# Side-chain requirements of a nanobody interface with 6-carboxy-5,6,7,8-tetrahydropterin synthase

The starting design was a 121-residue nanobody modelled against a helix and adjoining loops of 6-carboxy-5,6,7,8-tetrahydropterin synthase from Leptospiraceae. Every structure and every effect on binding reported here came from computation, not experiment. Residues are numbered sequentially along each chain, without an antibody numbering scheme.

Target sequence: MFFREAGKFYIRIEERFESSHFLYKYFPDGSDEPIHGHSFKVEVYLSGKKNIGEDGISFDFLTSKKRLRALVAELDHILINEHSDFKKTNPTSENLARWFYSGLKESVHGAEGKVERIVIHEGPENLAFFEPAQG

Starting nanobody: QVQLVESGGGLVQAGGSLRLSCAASGFTSDDTLTYWYRQAPGKEREWVAAITDDDDLTRYADSVKGRFTISRDNAKNTVYLQMNSLKPEDTAVYYCNVREYSEGGLSGDYWGQGTQVTVSA

The binder's Asp31, Leu33 and Tyr101 gathered around target Arg69, while CDR2 met target Lys66, Arg67, Leu71 and Glu74. In CDR3, Arg99 formed a salt bridge with target Asp76. The framework also took part, with Tyr37 hydrogen-bonding to the backbone of target Ala73 and Trp47 resting against target Glu74. Each trial was made from, and compared with, the best design so far, termed the baseline.

## CDR3 and CDR1 along target residues 69 to 77

In trial 1, Tyr101Phe seemed to diminish predicted affinity. The CDR3 tyrosine had lain against target Arg69, whereas the variant could not be placed reliably. Phenylalanine lacks only the hydroxyl, which suggested a role for that group.

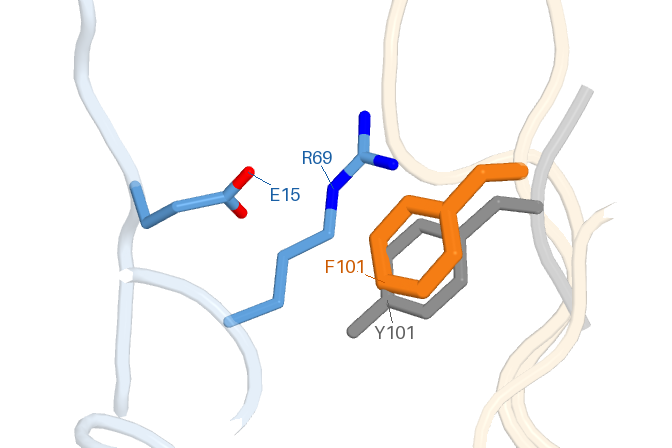
Tyr101Phe near target Glu15 and Arg69, with the old side chain gray, the new one orange and target residues blue. Each close-up shows one of several predicted models, with close polar atoms joined by dashes; only those that persist from model to model count as bonds in the text.

Trial 2, Asp109Leu, was a predicted setback. This CDR3 aspartate had hydrogen-bonded to target His77 while sitting near the like charge of target Asp76. Leucine removes both bond and repulsion, but the resulting complex was too uncertain to interpret.

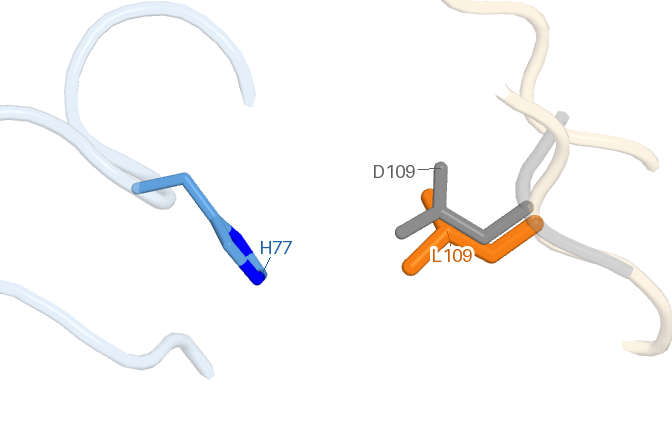
Asp109Leu beside target His77.

After Tyr101Gln in trial 3, the modelled interface was less stable, and no dependable binding mode emerged. A polar amide apparently could not replace the phenolic ring against target Arg69.

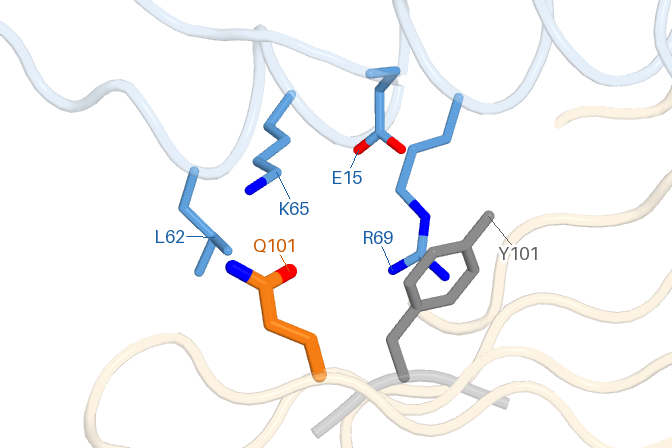
Tyr101Gln with target Glu15, Leu62, Lys65 and Arg69.

The Tyr101Arg variant of trial 4 was predicted to bind more weakly than the baseline. Its placement was unresolved, although a positive charge beside target Arg69 may have compounded the loss of tyrosine.

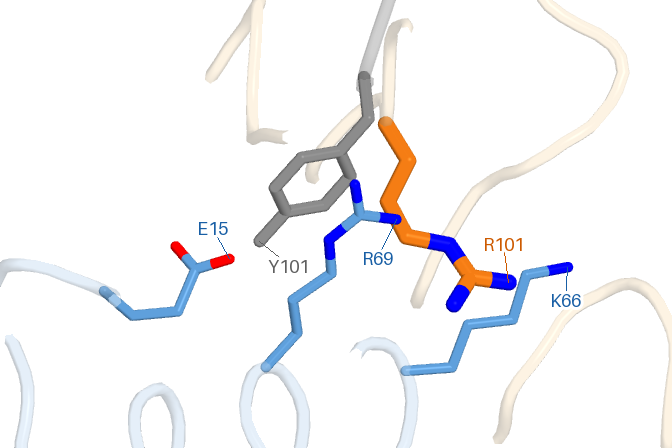
Tyr101Arg, laid onto the earlier design's pose, with target Glu15, Lys66 and Arg69.

In trial 5, Leu33Ile left the nanobody a weaker predicted binder. The CDR1 leucine had leaned on target Arg69. Branching nearer the backbone may have fitted poorly, but there was no trustworthy geometry to confirm this.

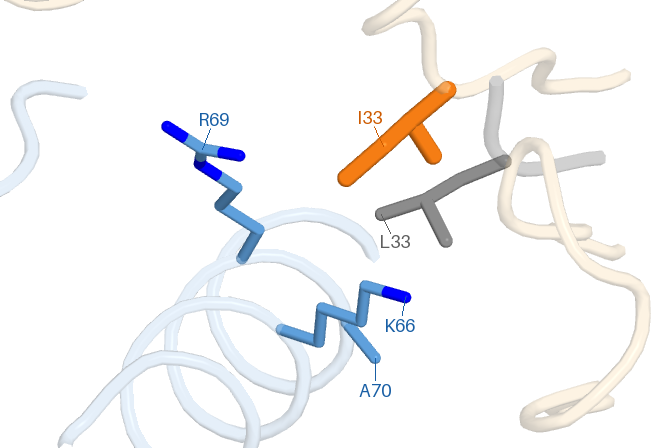
Leu33Ile with target Lys66, Arg69 and Ala70.

The Tyr35Glu variant of trial 6 was expected to bind the target less well. Tyrosine had covered target Ala73, and the variant found no clear orientation. A carboxylate probably suited neither that nonpolar residue nor the neighbouring target Glu74.

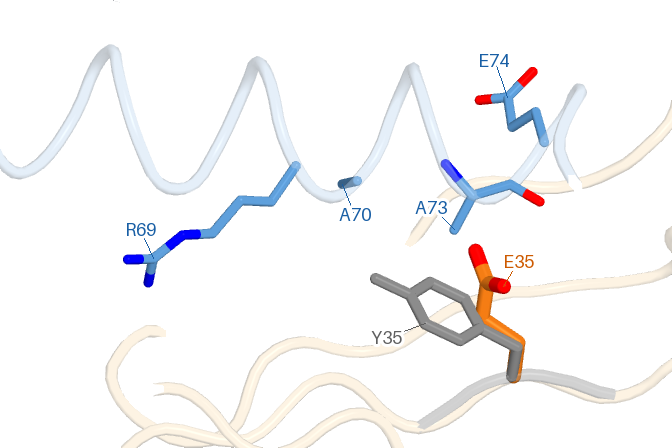
Tyr35Glu, laid onto the earlier design's pose, with target Arg69, Ala70, Ala73 and Glu74.

Asp109Tyr, in trial 7, appeared to lower computed affinity. A bulky ring replaced the hydrogen-bond partner of target His77, and the complex became ill defined. As with leucine, removing the charge near target Asp76 was insufficient in this background.

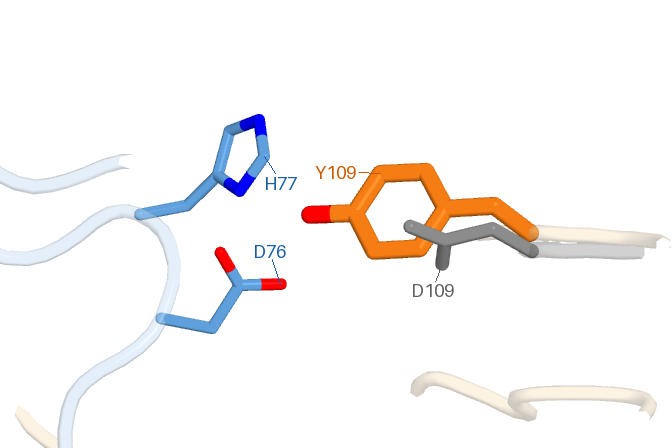
Asp109Tyr beside target Asp76 and His77.

## CDR2 and CDR1 against the target helix

Trial 8, Arg59Lys, amounted to a predicted setback. The binder's arginine had touched target Leu71 and formed a salt bridge with target Glu74, despite lying near target Arg67. Lysine kept the charge yet gave no reliable placement, implying that arginine's reach or guanidinium shape mattered.

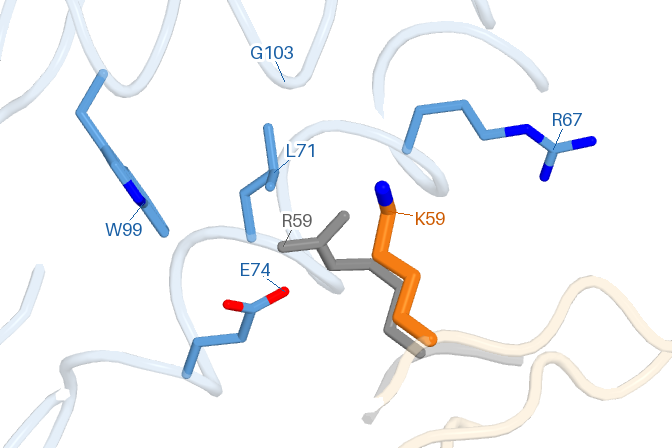
Arg59Lys with target Arg67, Leu71, Glu74, Trp99 and Gly103.

The computed interface was also less stable after Arg59Phe in trial 9. The new contacts could not be established, but a nonpolar ring would necessarily forfeit the salt bridge to target Glu74.

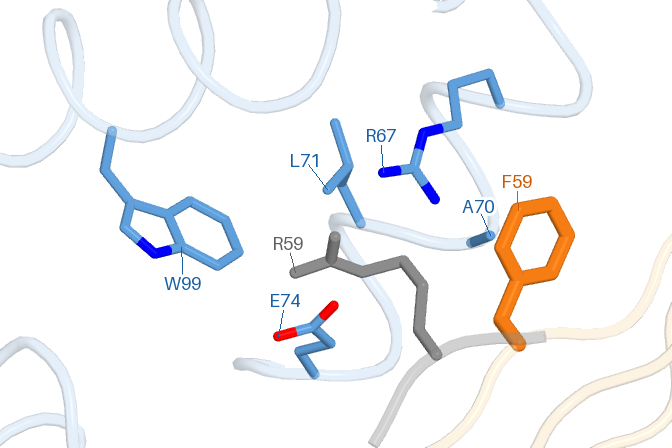
Arg59Phe with target Arg67, Ala70, Leu71, Glu74 and Trp99.

Against the baseline, still the starting design, Leu57Asp in trial 10 was predicted to bind more weakly. Leucine had rested against target Arg67. Aspartate offered a complementary charge but yielded no settled complex, suggesting that nonpolar surface counted for more here.

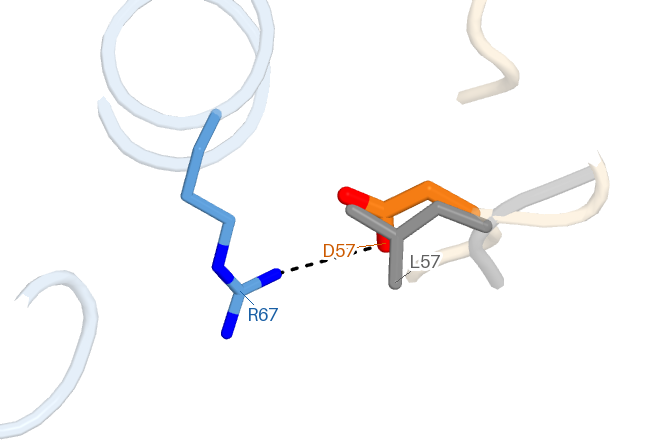
Leu57Asp beside target Arg67.

In trial 11, Leu33Asp/Tyr35Asn/Leu57Phe made the nanobody a far stronger predicted binder, and this became the baseline. Phe57 retained the contact with target Arg67 and extended to target Ala70. Asp33 and Asn35 only grazed target Arg69 and Ala73, respectively, where their predecessors had packed, and binder Asp53 lost its salt bridge to target Lys66. The broader ring was a plausible source of the gain, but no mutation could be credited individually.

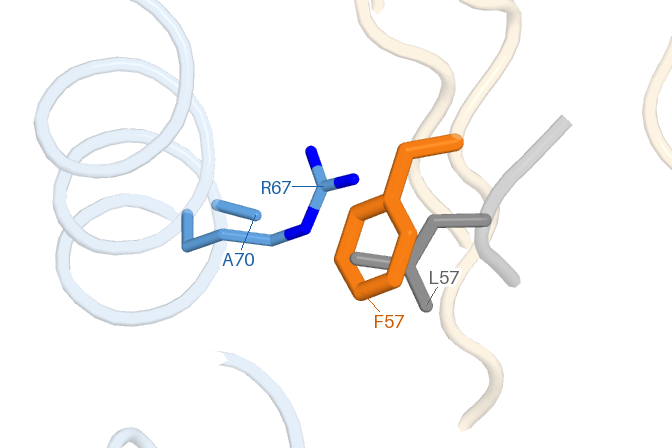
Leu57Phe with target Arg67 and Ala70.

## The interface centre and its margins

Asp109Leu returned in trial 12, where it was expected to bind the target better and was carried forward. Leucine merely brushed target His77, giving up the hydrogen bond along with the repulsion from target Asp76. Elsewhere, binder Glu46 gained a salt bridge with target Lys87, Trp47 met target His83, and Asp62 gained a backbone hydrogen bond with target Ser84. The contrast with trial 2 suggested that the intervening mutations allowed the framework to settle differently.

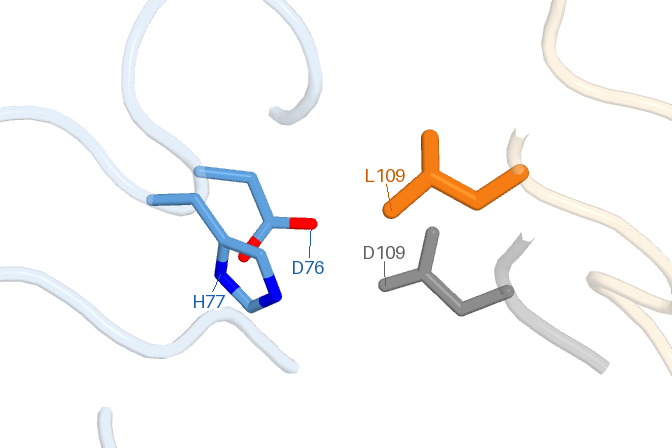
Asp109Leu with target Asp76 and His77.

In trial 13, Phe57Ser seemed to diminish predicted affinity greatly. The ring had lain against target Arg67, and without it the binder could not be positioned with any certainty. Like aspartate earlier, serine probably offered too little nonpolar surface.

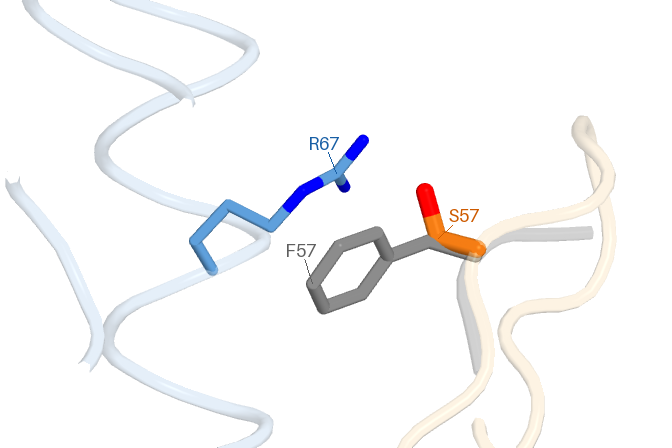
Phe57Ser, laid onto the earlier design's pose, beside target Arg67.

Trial 14, Asp55Gly, was computed to be a neutral change and was not retained. The aspartate had formed a salt bridge with target Arg67, whereas glycine made no lasting contact. The ion pair thus appeared dispensable, perhaps because water competes well for such charges.

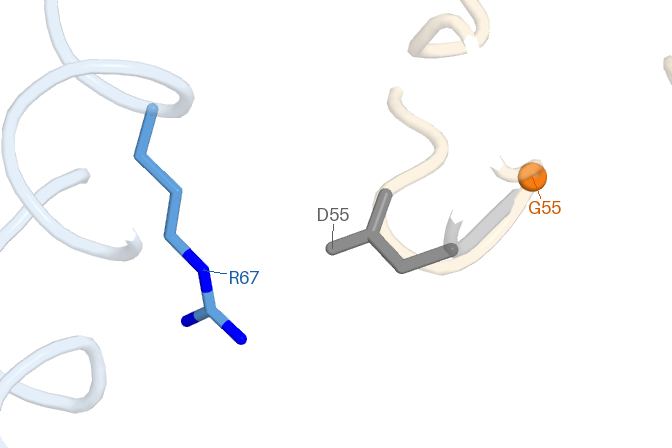
Asp55Gly beside target Arg67.

After Ser29Phe/Tyr101Phe/Ser107Leu in trial 15, the modelled interface was less stable. Binder positions 29 and 107 had no persistent target contact before or after, and Phe101 still lay against target Arg69. The contacts did not explain the decline.

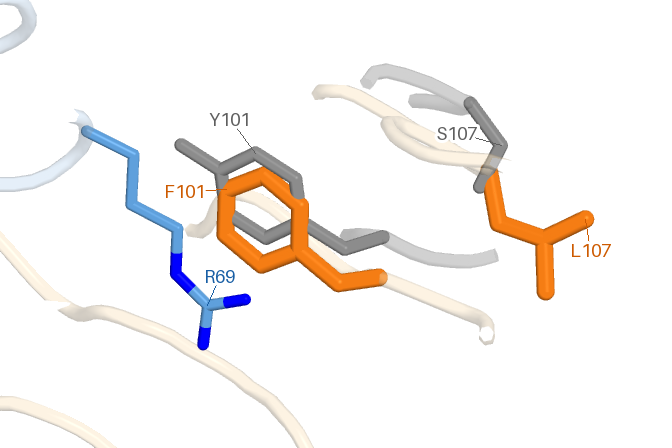
Tyr101Phe and Ser107Leu with target Arg69.

The Thr32Tyr/Asp53Ser/Tyr101Phe variant of trial 16 was predicted to bind more weakly than the baseline. Binder positions 32 and 53 did not steadily engage the target in either form, and the ring at 101 stayed against target Arg69. The missing hydroxyl, shared with trials 1 and 15, was a reasonable suspect, although the other mutations could have contributed.

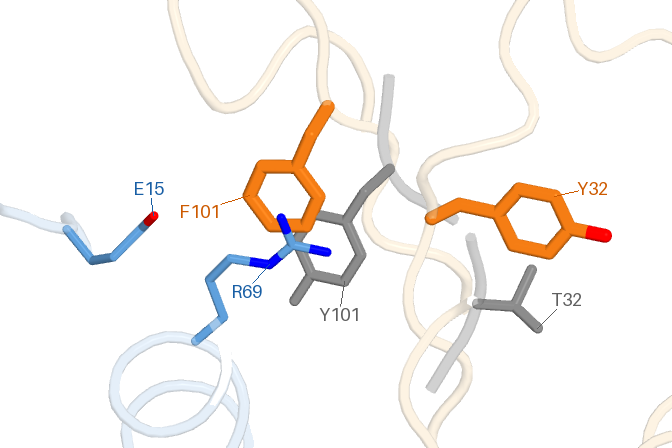
Tyr101Phe and Thr32Tyr with target Glu15 and Arg69.

In trial 17, Thr58Ile left the nanobody a stronger predicted binder and was kept. Neither side chain made sustained contact with the target, but the adjacent Phe57 gained contact with target Leu71. Isoleucine may therefore have acted indirectly, by adjusting how CDR2 presented the ring.

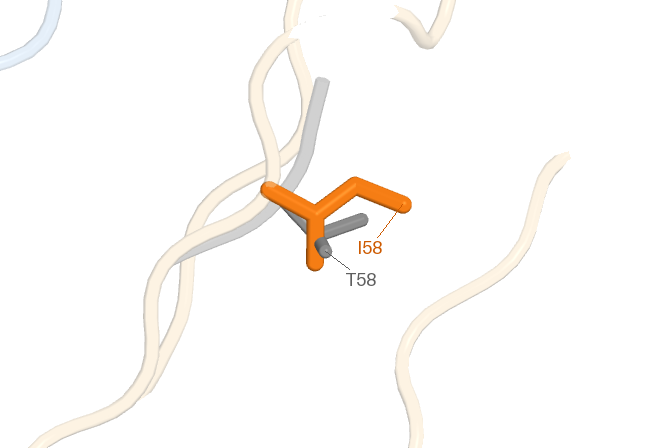
Thr58Ile, with no target residue close enough to be drawn.

## The interface as a whole

The best design carried Leu33Asp/Tyr35Asn/Leu57Phe/Thr58Ile/Asp109Leu and was predicted to bind far better than the starting nanobody. Its interface was modelled with confidence, and binder Asp33 now joined Asp31 in forming salt bridges with target Arg69.

Final nanobody: QVQLVESGGGLVQAGGSLRLSCAASGFTSDDTDTNWYRQAPGKEREWVAAITDDDDFIRYADSVKGRFTISRDNAKNTVYLQMNSLKPEDTAVYYCNVREYSEGGLSGLYWGQGTQVTVSA

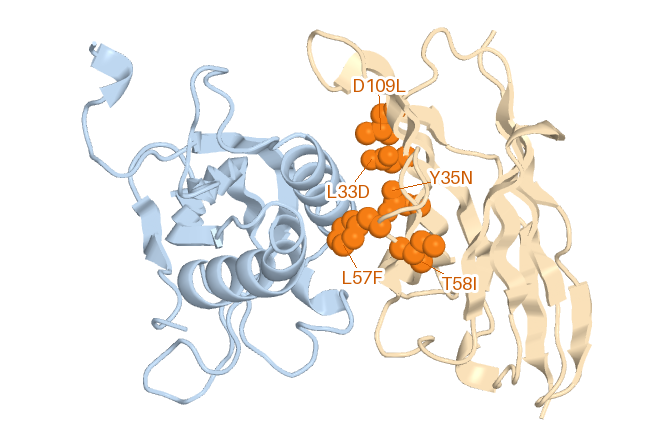
The whole final complex, with the target pale blue, the binder pale orange and side chains that differ from the start as orange spheres.

Along the helix, the predictions favored a large nonpolar side chain at binder position 57, where phenylalanine covered target Arg67, Ala70 and Leu71, with isoleucine beside it at 58. They favored arginine at 59 for target Leu71 and Glu74, and tyrosine at 101 for target Arg69. Aspartate at 33 and asparagine at 35 were supported only in combination with Phe57, and leucine at 109 only once that combination was present.

The rest of the modelled interface relied on residues that were never varied. These included binder Arg99 paired with target Asp76, Tyr37 bonded to the backbone of target Ala73, and framework residues Glu44, Glu46, Trp47 and Asp62 facing the target segment from Leu79 to Lys87.

The predictions disfavored small polar residues at binder position 57, glutamate at 35 and tyrosine at 109 in the starting background, and even the conservative exchanges Leu33Ile, Arg59Lys and Tyr101Phe. Around target Arg67 in particular, they favored nonpolar coverage over an opposing charge.